# Nanobody design against a Basidiomycota methylated-DNA--cysteine S-methyltransferase

The target was the DNA binding methylated-DNA--cysteine S-methyltransferase from Basidiomycota.

Target sequence: MAAQPFDAAQFHAHVYQIVRLIPSGHVTSYGHIARLAGSPSHSRMVGSALKYLQDDSVPWQRVIGASGAISERGDGGQGARRQADRLREEGVEVTEPQGAGVGVGGQFKVSLSTYGWFPESVQLEDE

Starting nanobody, numbered sequentially along the chain: EVQLVESGGGVVQPGGSLRLSCAASGFTLSDSPSYWYRQAAGIERELIARILEDGSTFYVDSVKGRFTISRDNSENTMYLQMNSLRAEDTGLYYCAKGPPPYSTGYSDIIWGQGTLVTVSS

The predicted pose of the binder on its target:
Amino acid sequence: MAAQPFDAAQFHAHVYQIVRLIPSGHVTSYGHIARLAGSPSHSRMVGSALKYLQDDSVPWQRVIGASGAISERGDGGQGARRQADRLREEGVEVTEPQGAGVGVGGQFKVSLSTYGWFPESVQLEDE
Amino acid sequence: EVQLVESGGGVVQPGGSLRLSCAASGFTLSDSPSYWYRQAAGIERELIARILEDGSTFYVDSVKGRFTISRDNSENTMYLQMNSLRAEDTGLYYCAKGPPPYSTGYSDIIWGQGTLVTVSS
């Protein structure tokens, strides 16, 4: 039986569906979203899907690194701070970077034990 | 079976008070964080208060100073005391809880069915 080709458009649609399911005041990881979308090896593509997102209704701020760190974006910390601020508006405690700041070994951090959302499965609709 | 059952909703005038209850069965409330969420018509369900295992609390700015979350471990029940109620507090109030971590590492939110609070002028 021939393998089905990877459907990037359906993967992106599933990523957005999953991100909308994250309850306010909670966060999940890029890797967990990839797993819920049925493609656990594609966690970096979750980041790409969110980077090019044009729909303000998708709560992209609720997606962070598996260590609890808000991801770097190569912009001197501007994107990470914007994400931290949006999470704080939802009641998520975000720890400030240590030392020299974002991008120099310090990162905004969120407690996954307190704020994490990691369901085993979710219901998804195919496009 | 794990269940959360809210009660205490009703109709109240602006400036009034209500006390919501959330009774848990099938698990112990104090072994994971517990939450109150609110959903007004046409708005996504939003977190308004949280109480942690150690008893520490958090409130969103719109309810801070007016609402108090508490837990009675002997009754396995969580409460939300709502004072100085306003028309914008009208909505469906849900209690919620994450299950304790299992060896699988998964965690999800357990939701009650909600209790309606109407603040009418």

All structures and effects on binding described here came from computation, not from measurement.

## 1. R50Y and D108I

Changing R50Y and D108I together greatly reduced predicted binding. In the starting design, R50 in CDR2 hydrogen-bonded to the backbone of target G91 and lay against target Y115. D108 in CDR3 hydrogen-bonded to target W117 and rested on target P119.

The variant could not be placed reliably on the target. Isoleucine has no polar side-chain group, and tyrosine lacks arginine's flexible reach, so either change may have removed an anchor. The starting nanobody remained the working design.

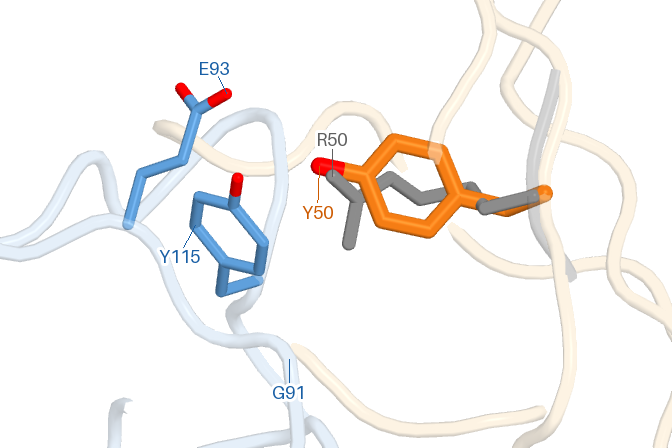
R50Y near target G91, E93 and Y115, with the variant overlaid on the earlier pose, the old side chain in gray, the new one in orange and target residues in blue. Each close-up shows one of several predicted models, with close polar atoms joined by dashes; the text goes by what most predictions agree on, which may be fewer bonds.

## 2. S107K

S107K, in CDR3, left predicted binding essentially unchanged. Serine and lysine both made a backbone-to-backbone hydrogen bond with target F118. Such a bond uses no side-chain atoms, which probably explains why a long, charged residue could stand in for a small one. The change was not carried forward.

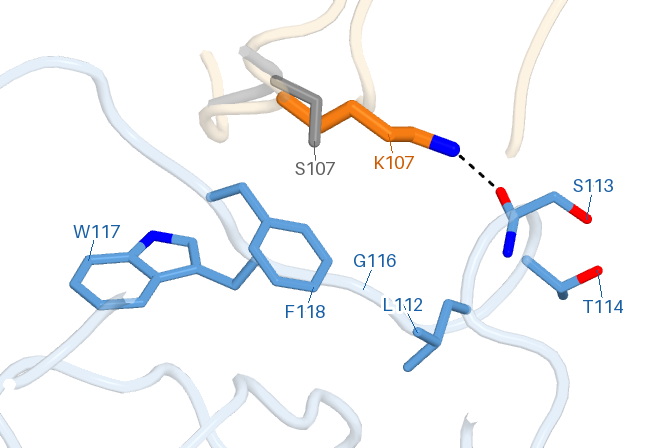
S107K beside target S113, T114, G116, W117 and F118.

## 3. Y106H and S107M

With Y106H and S107M, the nanobody was a much poorer predicted binder. Y106 in CDR3 had nestled against target H32, R35, P119 and E120 and hydrogen-bonded to R35, next to the backbone link between binder S107 and target F118.

No dependable binding arrangement emerged, and both changes were dropped. Histidine's smaller, more polar ring may have filled the tyrosine site poorly, although the methionine could also have contributed.

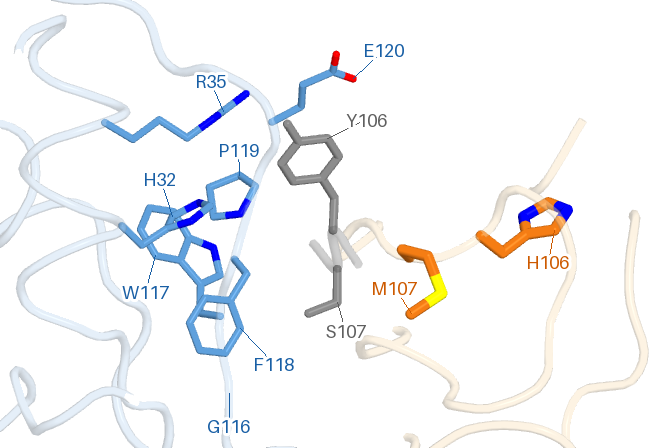
Y106H and S107M overlaid on the earlier pose, near target H32, R35 and G116 through E120.

## 4. Y106K and S107N

The modelled interaction became far weaker with Y106K and S107N, and the variant's position on the target was uncertain. Lysine replaced the flat ring with a flexible chain and would have brought a positive charge near target R35, the tyrosine's hydrogen-bond partner. That mismatch was a plausible cause, but it could not be separated from the effect of the asparagine. Neither change was kept.

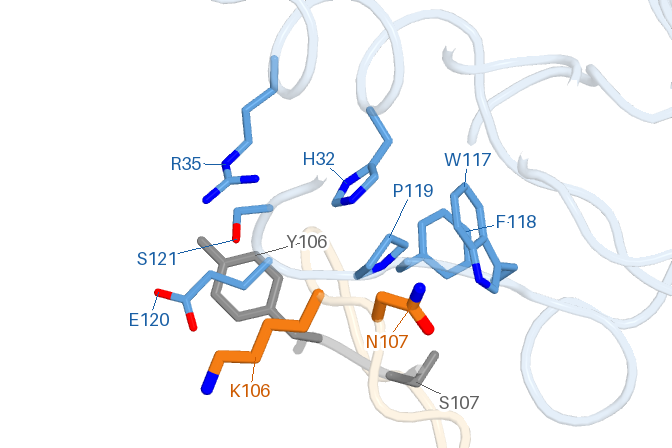
Y106K and S107N superimposed on the earlier pose, with target H32, R35 and W117 through S121.

## 5. T57I and D108T

T57I combined with D108T was predicted to be very damaging. T57 in CDR2 had no consistent contact with the target, whereas D108 engaged target W117 and P119.

The new contacts could not be trusted, because the variant had no well-defined placement. Threonine can form hydrogen bonds, but it is branched and uncharged, and may have been a poor substitute for the carboxylate beside W117. The working design stayed as it was.

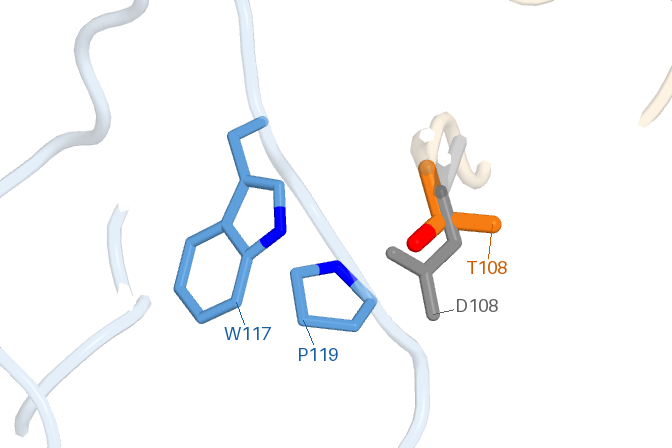
D108T next to target W117 and P119.

## 6. L52Y and Y106F

Predicted binding was sharply reduced by L52Y with Y106F. L52 in CDR2 had only grazed target T114, and tyrosine added bulk there. Phenylalanine preserved the ring at binder position 106 but lacked the hydroxyl, the likely source of the hydrogen bond to target R35.

Either crowding or the missing hydroxyl could have been responsible, and there was no reliable model of the complex to distinguish them. The pair was discarded.

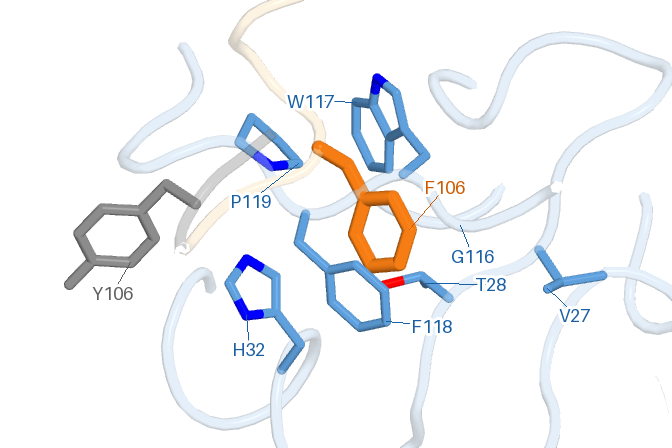
Y106F overlaid on the earlier pose, among target V27, T28, H32 and G116 through P119.

## 7. G98A and Y102E

G98A and Y102E, both in CDR3, improved predicted binding. Neither position made a lasting contact with the target before or after, so the contacts did not explain the gain. Alanine may have restricted the loop more than glycine did, or glutamate may have suited a position facing solvent. Both changes entered the working design.

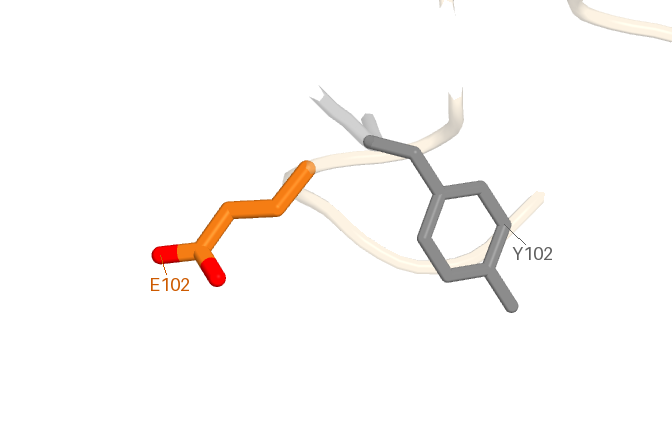
Y102E with the old binder laid onto the new pose and no target residue near enough to draw.

## 8. F58T and Y106V

The variant carrying F58T and Y106V was a poorer predicted binder than the new working design. F58 in CDR2 had covered target E90 and G91, while the smaller threonine made no steady contact. V106 still reached target P119 and E120, but lacked the tyrosine's contacts with H32 and R35.

The interface also shifted elsewhere. Hydrogen bonds from binder Y35, L47 and R50 to target H26, S24 and G91, respectively, disappeared. R50 gained a salt bridge to target E93 and packing against target T114, and the backbone of binder T104 bonded to target R35. These apparently did not make up for the loss of the aromatic rings, and the variant was set aside.

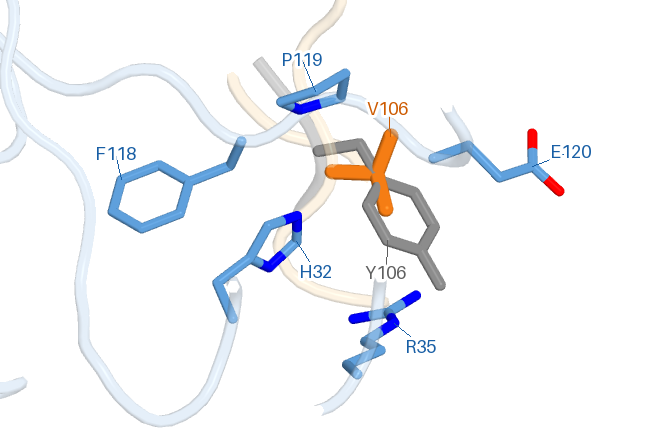
Y106V with target H32, R35, F118, P119 and E120.

## 9. P33N and D108E

P33N and D108E made the modelled interaction much weaker. Position 33 in CDR1 only brushed target T114, whether it held proline or asparagine. E108 stayed against target P119 but lost the aspartate's hydrogen bond to target W117, while binder I109 gained a contact with target P23.

Glutamate keeps the charge and adds a methylene group, so the exact reach of aspartate may have mattered. Removing the proline could also have loosened CDR1. Neither change was retained.

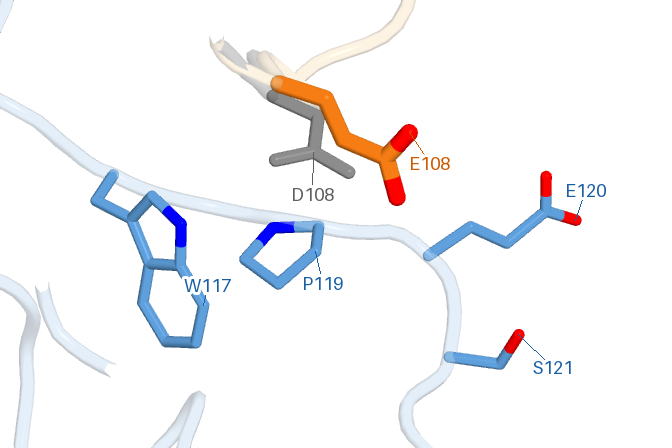
D108E near target W117, P119, E120 and S121.

## 10. I109F

On its own, I109F was predicted to be highly damaging. The CDR3 isoleucine had sat against target H26, which also hydrogen-bonded to binder Y35 and Y37. With phenylalanine, no convincing bound arrangement was found. The larger, rigid ring probably did not fit this closely shared patch, and isoleucine stayed.

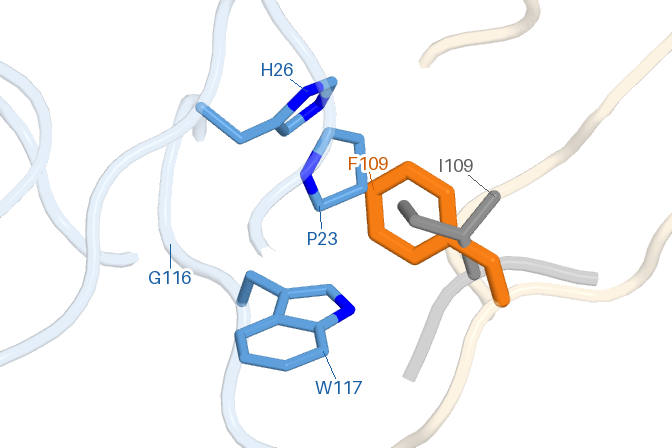
I109F beside target P23, H26, G116 and W117.

## 11. P99Y and S107K

The modelled interaction grew stronger when P99Y was paired with S107K. Position 99 in CDR3 had no steady target contact with either residue. K107 kept the backbone link to target F118 and added a hydrogen bond to the backbone of target S113.

S107K alone had been neutral in the starting design and had not made that extra bond. P99Y, or the changes already at 98 and 102, may have repositioned the loop to allow it, so the gain could not be assigned to lysine alone. Both changes joined the working design.

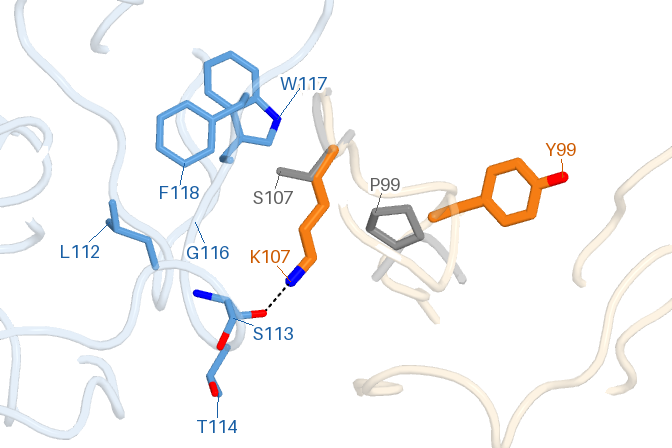
S107K and P99Y, shown with target S113, T114, G116, W117 and F118.

## 12. Y35F and Y106L

Y35F with Y106L gave a far poorer predicted binder. In the working design, binder Y35 in CDR1 both touched and hydrogen-bonded to target H26, and Y106 lay against target H32 and E120.

The variant lacked a trustworthy placement. It had lost a hydroxyl at one site and a whole phenolic ring at the other, and either loss might have unseated it. It was not taken further.

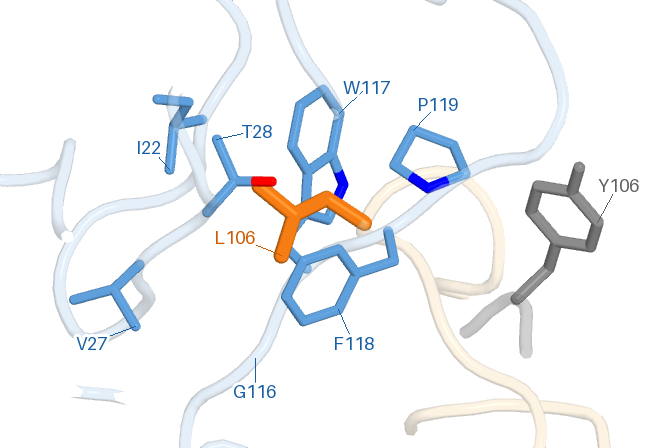
Y106L overlaid on the earlier pose, near target I22, V27, T28 and G116 through P119.

## 13. P33S and R50G

P33S and R50G greatly reduced predicted binding. P33 had made only glancing contact with target T114, but R50 had hydrogen-bonded to target Y115 and the G91 backbone while lying against Y115.

How the variant would sit was unclear. Glycine has no side chain to make those contacts, and both changes would add backbone flexibility, so lost anchoring and looser loops were both possible causes. The working design was unchanged.

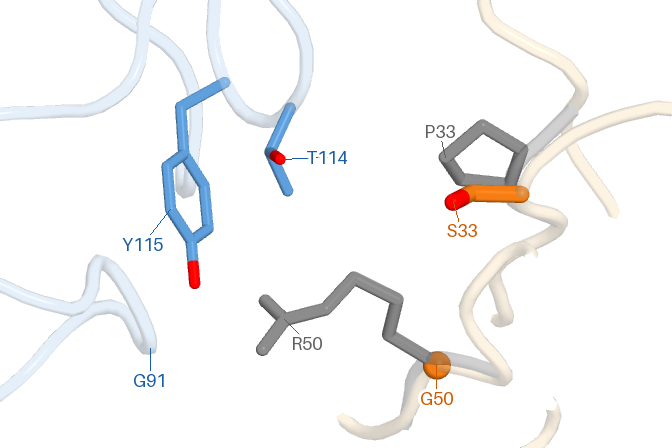
R50G and P33S superimposed on the earlier pose, with target G91, T114 and Y115.

## 14. P100K

The single change P100K was predicted to be advantageous. Neither proline nor lysine held a contact with the target at this CDR3 position. Elsewhere, binder F58 gained packing against target E90, and K107 gained a hydrogen bond to the backbone of target T114. The benefit therefore seemed indirect, perhaps because removing proline's backbone constraint let the loop settle differently. P100K was carried forward.

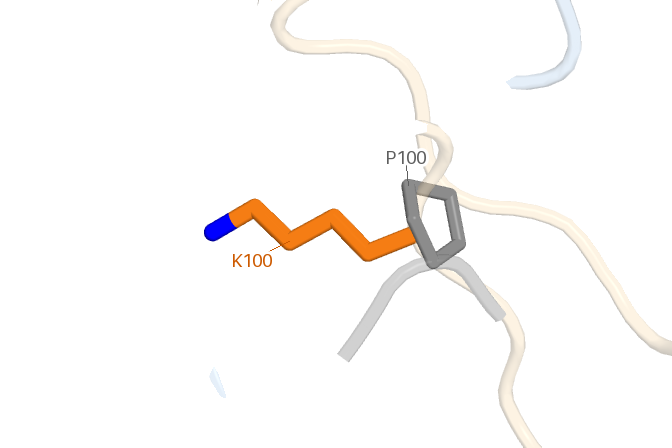
P100K, with no target residue close enough to be shown.

## 15. Y35E and K107L

Together, Y35E and K107L produced a better predicted binder. E35 preserved both the packing and the hydrogen bond with target H26, as a carboxylate is well suited to do beside histidine. L107 gave up the lysine's bonds to target S113 and T114, but kept the backbone link to F118 and now packed against target G116 and F118.

Binder P33 also settled against target T114, and R50 added a bond to the backbone of target G25, while Y37 lost its bond to H26. Nonpolar packing by leucine may have helped, though the effects of the two changes were not separated. Both were adopted.

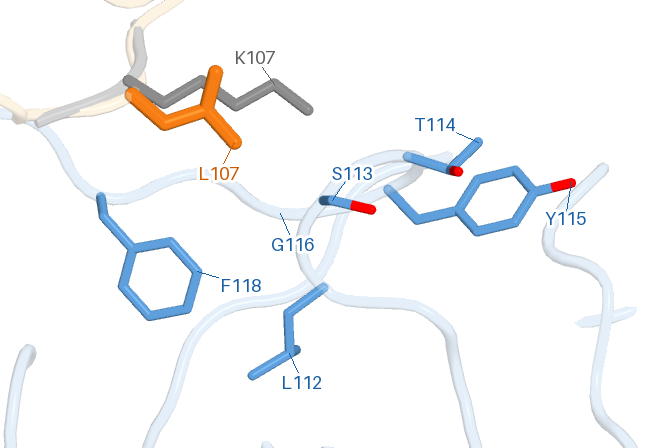
K107L alongside target L112 through G116 and F118.

## 16. R50L and Y106R

R50L and Y106R left the modelled interaction far weaker. R50 had bonded to the backbones of target G25 and G91, which a leucine side chain cannot do. Y106 had contacted target H32, R35, F118, P119 and E120, and an arginine there might have been repelled by R35 despite the nearby glutamate. These explanations remained tentative, since the variant could not be positioned with confidence. It was rejected.

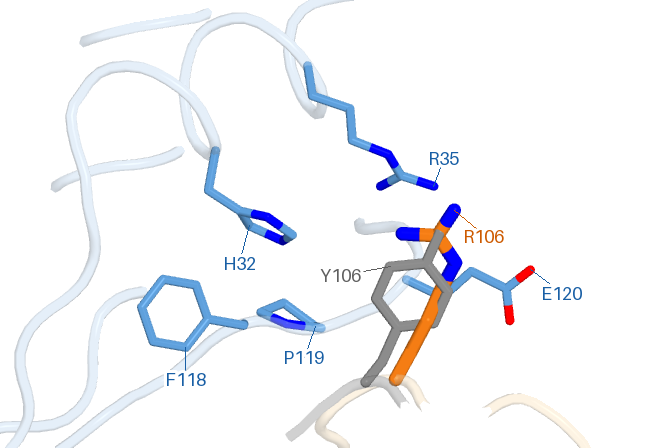
Y106R overlaid on the earlier pose, among target H32, R35, F118, P119 and E120.

## The final design

The best design was variant 15, which carried Y35E, G98A, P99Y, P100K, Y102E and S107L relative to the start. It was a far better predicted binder than the starting nanobody, and its interface was modelled with confidence.

Final sequence: EVQLVESGGGVVQPGGSLRLSCAASGFTLSDSPSEWYRQAAGIERELIARILEDGSTFYVDSVKGRFTISRDNSENTMYLQMNSLRAEDTGLYYCAKAYKPESTGYLDIIWGQGTLVTVSS

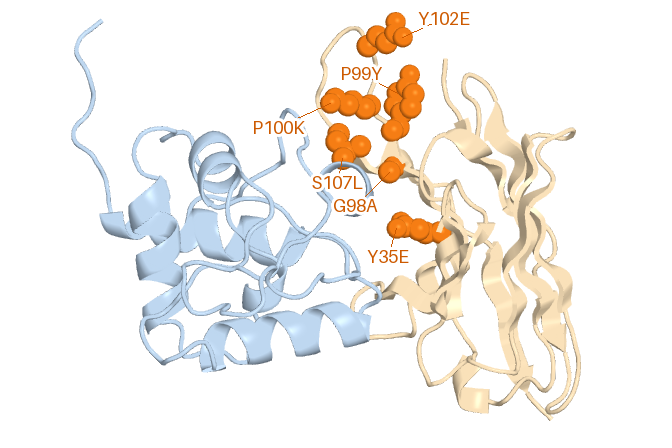
The whole final complex, with the target in pale blue, the binder in pale orange and side chains that differ from the start as orange spheres.

## What the target wanted from a binder

The predictions favored a CDR3 with tyrosine at 106, packed against target H32, R35 and F118 through E120, and aspartate at 108, bonded to target W117. Between them, position 107 paired its backbone with target F118 and accepted serine, lysine or leucine, with leucine adding packing. Changes at 98, 99, 100 and 102 accompanied predicted gains without steady contacts, possibly by shaping the loop.

Around target H26, the favored designs had a hydrogen-bonding side chain at binder position 35, tyrosine or glutamate, and isoleucine at 109. In CDR2, arginine at 50 reached the target G25 and G91 backbones, and aromatic F58 covered target E90 and G91. Framework residues Y37, L47 and W111 held the target's P23 and S24 region and were never varied.

The predictions argued most directly against phenylalanine at 109. Every variant that replaced R50, Y106 or D108 also had reduced predicted binding, even with similar side chains. Each included a second change, but the pattern favored leaving those three residues in place.